User: The target is a bacterial DUF4286 family protein, possibly a single domain of it.

Target sequence: MIINTTFHVAYEVEPDFKKWILNTYIPYANVDCGLSDPLFMRILADMEGGTGYAVQLKSASVEATEQWLECQQPVKLAEMSSIWADKVMYFTTIMEEVAP

Starting minibinder sequence: SKKERLLRFMFDYMKQIAEEIKEEDEEIYEEIKRKLEKAKENYTSNFDKVLEILDELEEMEDKMEDSSSVQEFIANVKEAKKVVKKED

A model of the two together, with the target as the first chain:
Amino acid sequence: MIINTTFHVAYEVEPDFKKWILNTYIPYANVDCGLSDPLFMRILADMEGGTGYAVQLKSASVEATEQWLECQQPVKLAEMSSIWADKVMYFTTIMEEVAP
Amino acid sequence: SKKERLLRFMFDYMKQIAEEIKEEDEEIYEEIKRKLEKAKENYTSNFDKVLEILDELEEMEDKMEDSSSVQEFIANVKEAKKVVKKED
């Protein structure tokens, strides 16, 4: 299963946000939570008031996905919100790979 | 409001995904574009109309290719519907 979290990041916090994603969020998801194949991508379309980013993670099961969404991701999103408040907004979508 | 700002962001992102769908089916792309423009006209004043438009977009899946771009687009439509329905 693919877990895609999309962020809108105000310009003034963008450098610190990128460091946090690379040094804290992705290592937590990958090393501590066992999610695999992290991708960190900048969204190229013009956005109002900031820059769009996406972090995509692979999950081995529905159970692992539910654990991430319900128990694990909220810990880091709360940390993010305590630092940047609504200067970083986000939403998460769940997808399955489509067989060739 | 925060809800409106989030919805604006989600519509902008859906528009970018729709550009990938254009490569698959230009006629479907043009219909998506028209519906997203109507949603952007209504998201500050008429959430019932926005929800109706999002339902229509979700129903279009039956006419779309089975691709990663279409799957991502529809997943975002479903998530936007949850945001519209969420009480402040």

All structures and binding outcomes here are computed, not measured.

The first variant changes the binder's phenylalanine 9 to tryptophan and tyrosine 13 to methionine, both in helix 1. Phe9 lies against the target's Thr6, Phe7, His8, Met47 and Phe91, and Tyr13 against its Thr6, Ile43, Met47 and Phe91. How does predicted affinity compare with the starting design's?

Advisor: It falls short in the prediction, so the start remains the working design. The variant cannot be placed reliably on the target. Tryptophan may be too bulky, or methionine a poor substitute for a flat ring.

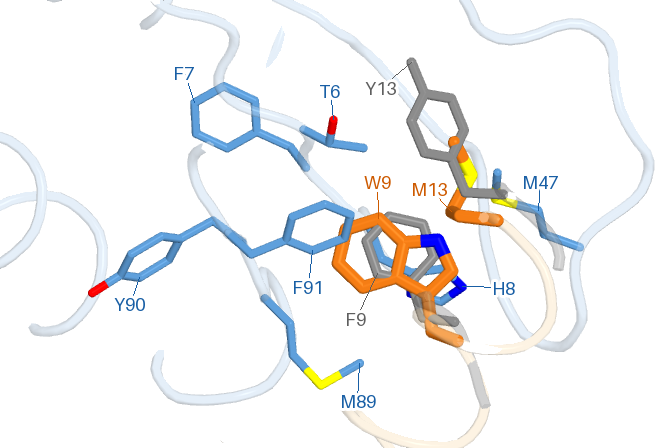
Phenylalanine 9 to tryptophan and tyrosine 13 to methionine near the target's Thr6, Met47 and Phe91, with old side chains gray, new ones orange and target residues blue. Throughout, dashed lines are the polar contacts of just the one model drawn; only those that persist from model to model count as bonds in the text.

User: In helix 4, Glu79 rests on the target's Phe91 and Thr93. Does glutamate 79 to arginine make the modelled binder less sticky?

Advisor: Yes, it is predicted to be less sticky. No dependable binding arrangement emerges. The longer, positively charged side chain may fit badly against these uncharged strand residues.

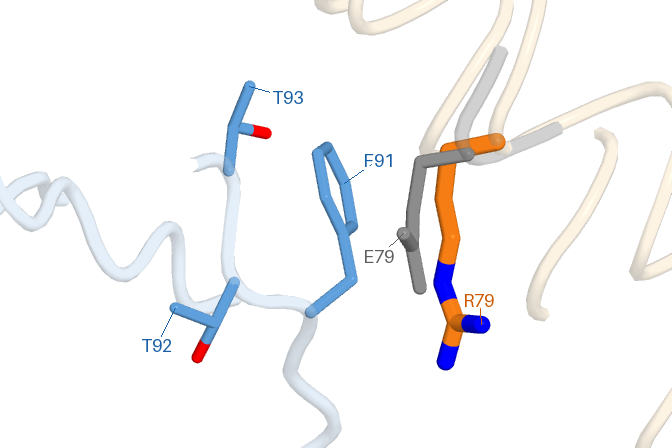
Glutamate 79 to arginine, with the target's Phe91, Thr92 and Thr93.

User: The binder's Asn76 only grazes the same target pair. True or false: asparagine 76 to tryptophan is predicted to favor binding.

Advisor: False; it is predicted to disfavor binding. The complex becomes uncertain, perhaps because there is too little room here for a large double ring.

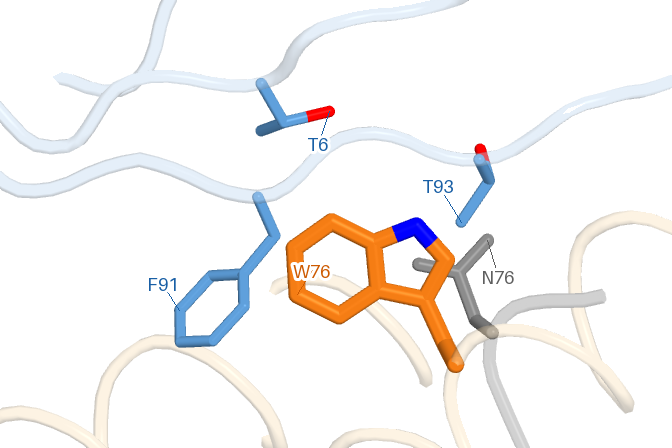
Asparagine 76 to tryptophan, with the target's Thr6, Phe91 and Thr93.

User: Next come phenylalanine 9 to histidine, methionine 10 to isoleucine and glutamine 16 to asparagine. Phe9 covers the target patch around Thr6, while Met10 touches the target's Phe91 and Gln16 its Ala45. Is my colleague right to expect poorer binding?

Advisor: Yes, the prediction agrees with your colleague. There is no trustworthy placement to inspect. A more polar ring at position 9 could weaken hydrophobic packing, though the other replacements may contribute.

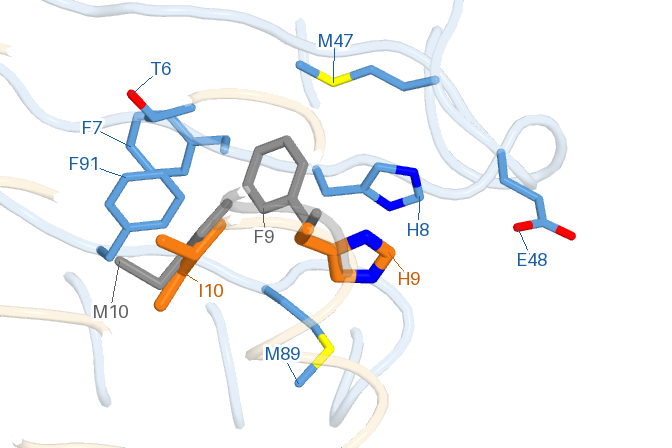
Phenylalanine 9 to histidine and methionine 10 to isoleucine, near the target's Thr6, Met47 and Phe91.

User: The binder's Glu72 leans on the target's Met95, and Glu79 on its Phe91 and Thr93. How does glutamate 72 to threonine with glutamate 79 to tryptophan compare with the working design?

Advisor: Its computed affinity is lower. How it would sit is unclear. Bulk at position 79 is a plausible problem, as with arginine, but Thr72 cannot be ruled out.

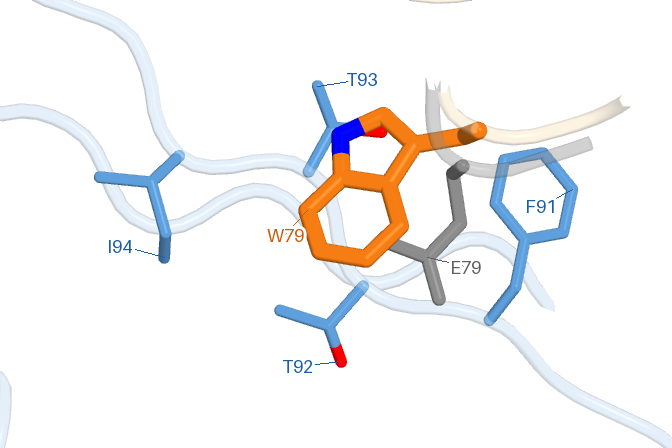
Glutamate 79 to tryptophan, beside the target's strand from Phe91 to Ile94.

User: The binder's Leu6 brushes the target's Met89, Tyr90 and Phe91. Gln71 touches the target's Met95 and hydrogen-bonds to its Glu96 backbone. Do leucine 6 to threonine and glutamine 71 to tyrosine reduce stickiness?

Advisor: Yes, modelled stickiness drops. The binder finds no convincing position. Tyrosine probably cannot reproduce glutamine's backbone hydrogen bond, and threonine offers less greasy surface than leucine; either could matter.

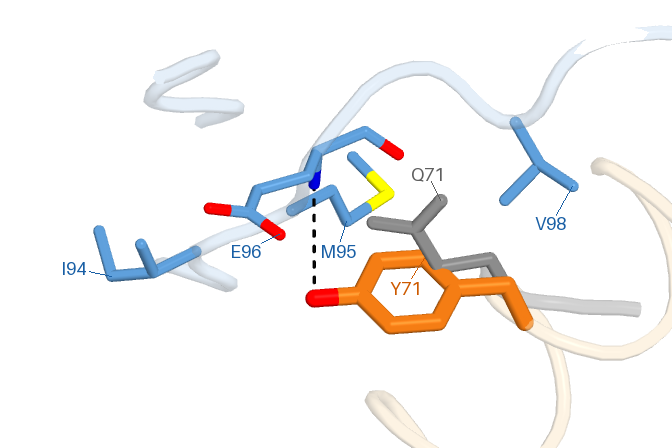
Glutamine 71 to tyrosine, with the target's Ile94, Met95, Glu96 and Val98.

User: Take phenylalanine 9 to asparagine with glutamate 72 to tyrosine. The old residues touch the target's Thr6 patch and Met95, respectively. True or false: this would favor binding.

Advisor: False; the pair is computed to weaken binding. The new contacts cannot be trusted. Small, polar asparagine would probably leave much of the patch uncovered, though Tyr72 may also hurt.

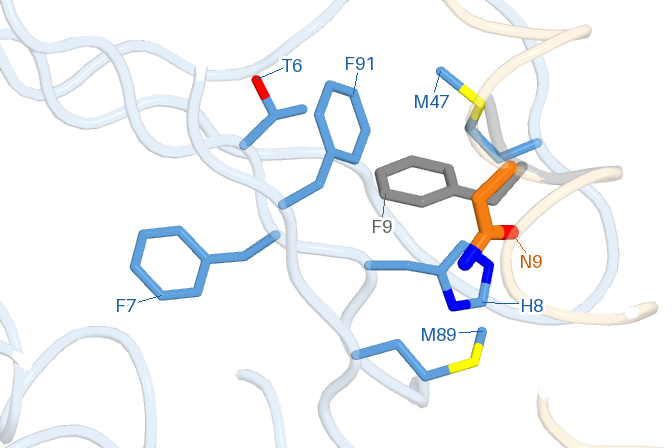
Phenylalanine 9 to asparagine, laid onto the earlier design's pose near the target's Thr6, His8 and Phe91.

User: The binder's Lys2 touches the target's Asp86, and Glu79 still meets its Phe91 and Thr93. Does lysine 2 to methionine with glutamate 79 to alanine bind more poorly, as my colleague suspects?

Advisor: No, predicted binding is comparable, and the working design stays. Met2 reaches the target's Asp86 and Met89, while Ala79 only skims its Phe91, Thr92 and Thr93. Glu79 seems dispensable, unless Met2 offsets its loss.

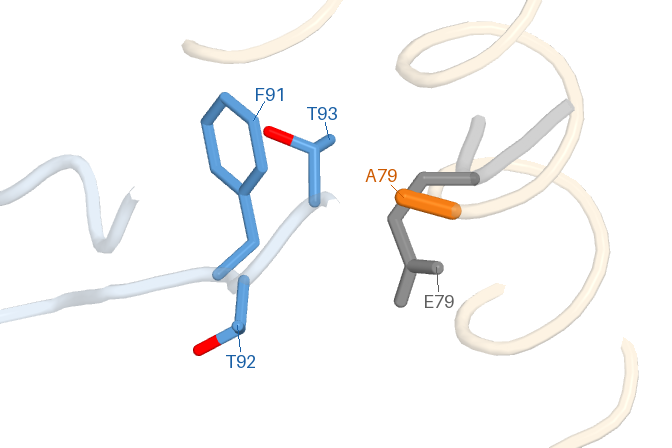
Glutamate 79 to alanine, with the target's Phe91, Thr92 and Thr93.

User: The binder's Arg5 forms a salt bridge and a backbone hydrogen bond with the target's Asp86, and touches its Met89. Ala75 sits on the target's Thr93. How does arginine 5 to lysine with alanine 75 to glycine compare?

Advisor: It trails the working design in predicted affinity. Its placement is unresolved. Lysine keeps the charge but has fewer hydrogen-bond donors, while glycine removes a methyl group and may loosen helix 4.

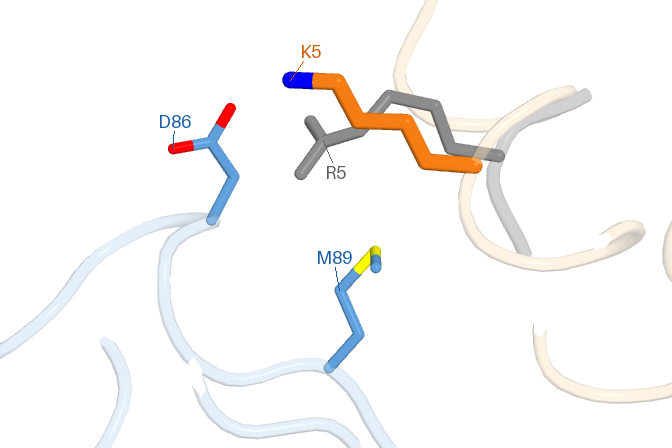
Arginine 5 to lysine, with the target's Asp86 and Met89.

User: In helix 1, Asp12 makes only glancing contact with the target's Met47 and Glu48. Does aspartate 12 to leucine make the binder less sticky?

Advisor: No, it is predicted to be far stickier, and this becomes the working design. Leu12 settles against both loop residues. It probably supplies a hydrophobic partner for Met47 while removing repulsion from the target's acidic Asp46 and Glu48.

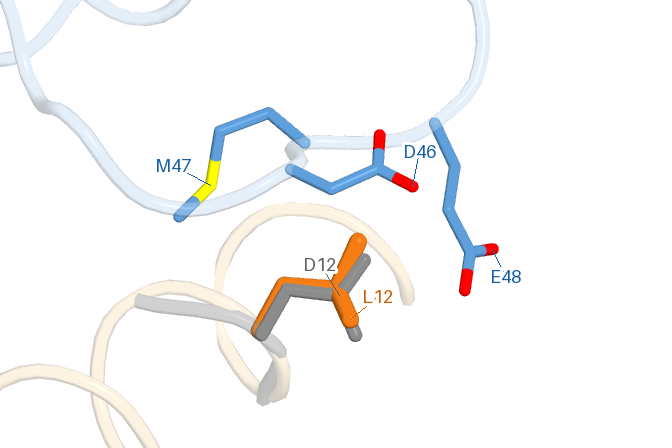
Aspartate 12 to leucine, with the target's Asp46, Met47 and Glu48.

User: Now consider arginine 5 to histidine, leucine 12 to lysine and tyrosine 13 to phenylalanine. On the target, Arg5 holds Asp86 and Met89, Leu12 covers Met47 and Glu48, and Tyr13 touches Thr6, Ile43 and Phe91. True or false: these favor binding.

Advisor: False; they are predicted to disfavor it greatly. No credible complex results. Losing leucine's packing is a likely cause, even with lysine's charge near an acidic loop, but the arginine and tyrosine's hydroxyl disappear too.

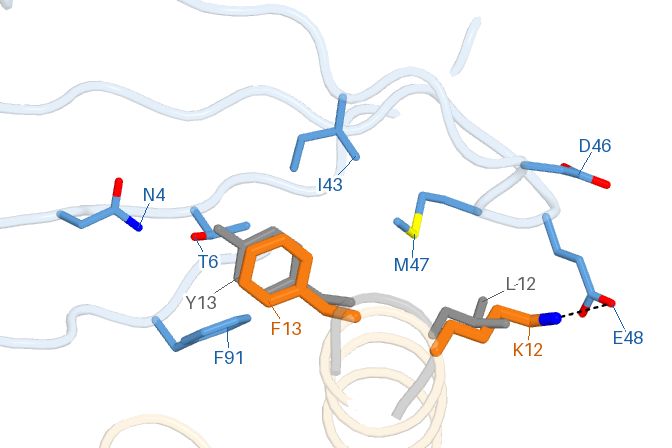
Tyrosine 13 to phenylalanine and leucine 12 to lysine, near the target's Thr6, Ile43, Met47 and Glu48.

User: The binder's Arg5 and Arg8 form salt bridges with the target's Asp86 and Glu48, respectively. My colleague expects arginine 5 to histidine with arginine 8 to lysine to bind more poorly. Is that so?

Advisor: Yes, computed binding is weaker. Lys8 keeps the bridge to Glu48 and lies against it, whereas His5 retains only the contact with the target's Met89. Losing the Asp86 bonds is the likelier cost, though neither replacement is isolated.

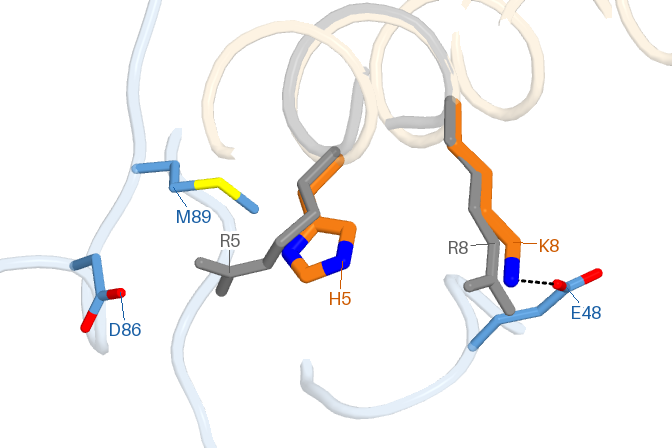
Arginine 5 to histidine and arginine 8 to lysine, with the target's Glu48, Asp86 and Met89.

User: What about arginine 5 to asparagine with glutamine 16 to valine? Arg5 engages the target's Asp86 and Met89, and Gln16 its Ala45. How does affinity compare?

Advisor: The variant is predicted to outperform the working design, and it takes over. Asn5 keeps only the Met89 contact, while Val16 meets the target's Ile43 instead of Ala45. That hydrophobic pairing may outweigh the lost Asp86 bonds, which appear not to be essential.

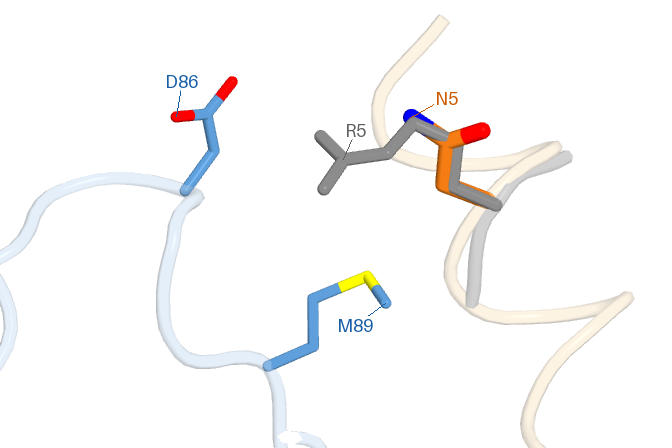
Arginine 5 to asparagine, with the target's Asp86 and Met89.

User: In helix 4, Glu72 touches the target's Met95, and Asn76 now rests on its Phe91. Do glutamate 72 to aspartate and asparagine 76 to threonine lower stickiness?

Advisor: No, predicted stickiness rises, and both are carried forward. Asp72 keeps Met95 and adds a hydrogen bond to the target's Thr93, while Thr76 stays on Phe91. The binder's Tyr13 also gains a hydrogen bond to the target's Asn4. Compact side chains may let the binder seat more closely.

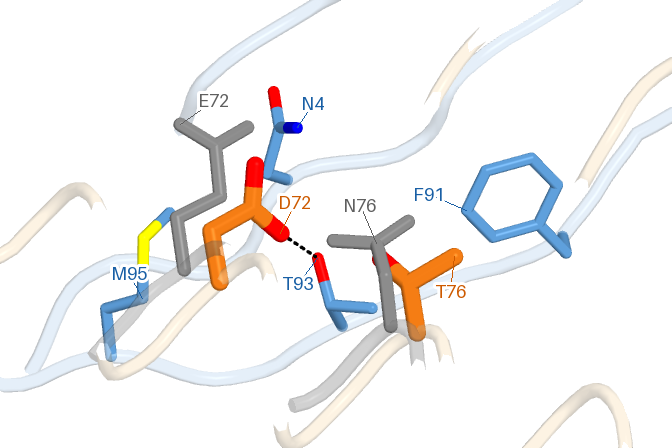
Glutamate 72 to aspartate and asparagine 76 to threonine, with the target's Asn4, Phe91, Thr93 and Met95.

User: The binder's Phe9 still spans the target's Thr6, Phe7, His8, Met47 and Phe91, while Ser67, in a loop, just reaches the target's Val98. True or false: phenylalanine 9 to glutamine with serine 67 to threonine favors binding.

Advisor: False; predicted binding is far weaker. The model cannot settle on a complex. Since Ser67 is peripheral, losing the central aromatic ring is the more probable cause.

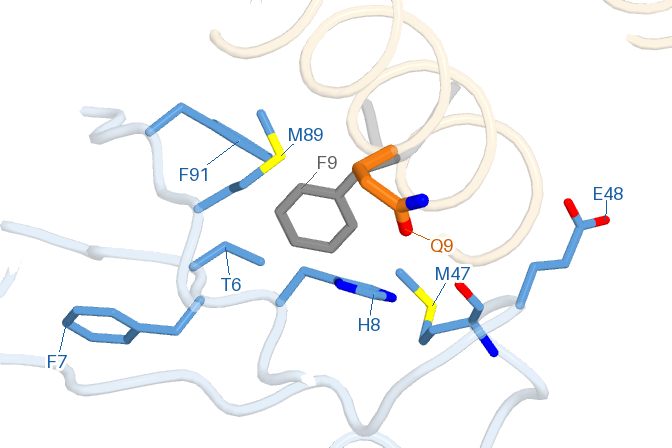
Phenylalanine 9 to glutamine, near the target's Thr6, His8, Met47 and Phe91.

User: Consider asparagine 5 to arginine, glutamate 23 to glycine and alanine 39 to leucine. Asn5 touches the target's Met89, while Glu23 in helix 1 and Ala39 in helix 2 have no lasting target contact. Is my colleague right to expect poorer binding?

Advisor: No, it is predicted to bind more strongly, and it becomes the working design. Arg5 keeps Met89 and restores the salt bridge and backbone hydrogen bond with the target's Asp86, plausibly explaining the gain. Gly23 and Leu39 stay off the interface, so contacts cannot explain any part they play.

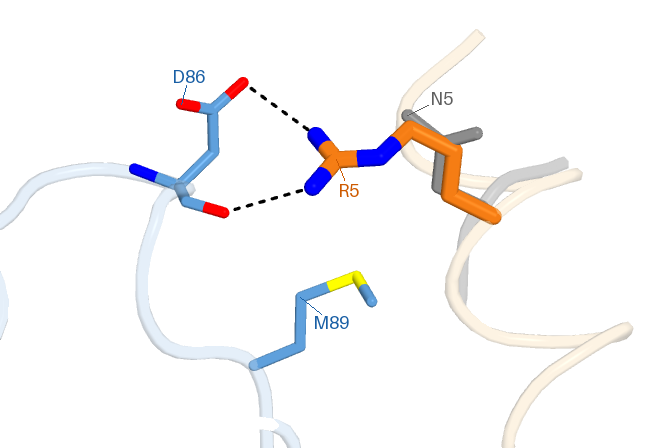
Asparagine 5 to arginine, with the target's Asp86 and Met89.

User: Which design is best overall, and what does this target want?

Advisor: That last variant is best, with a confidently modelled interface and far stronger predicted binding than the start. It carries Leu12, Val16, Gly23, Leu39, Asp72 and Thr76, with Arg5 restored.

Its sequence is: SKKERLLRFMFLYMKVIAEEIKGEDEEIYEEIKRKLEKLKENYTSNFDKVLEILDELEEMEDKMEDSSSVQDFIATVKEAKKVVKKED

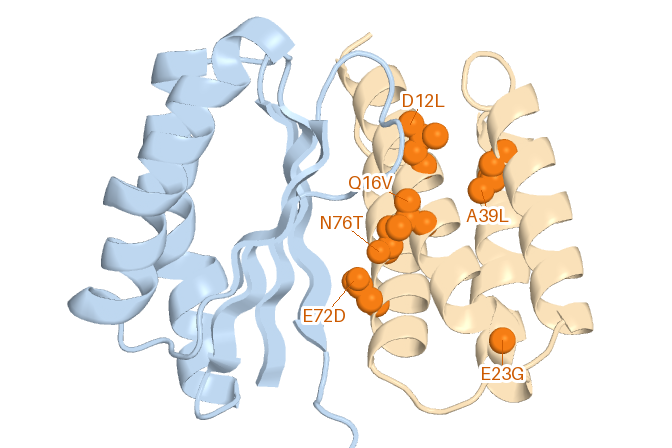
The final complex, with the target pale blue, the binder pale orange and side chains that differ from the start as orange spheres.

The predictions favor a hydrophobic face on helix 1. The binder's Phe9, Met10 and Tyr13 gather around the target's Phe91, with Tyr13 also bonding to its Asn4. Leu6 meets the target's Met89, Val16 its Ile43, and Leu12, the clearest single gain, its Met47 and Glu48. Alongside these, the target's acidic Asp86 and Glu48 suit positive partners, here Arg5 and Arg8.

On helix 4, the predictions favor modest side chains: Ala75 on the target's Thr93, Thr76 on its Phe91, Asp72 bonding to its Thr93, and Ser68 and Gln71 bonding to its Glu96 backbone.

They argue against charge at binder position 12 and bulky residues at 76 or 79. Replacing Phe9 also looks risky: every variant that does so is predicted to bind more weakly, although each carries other replacements too.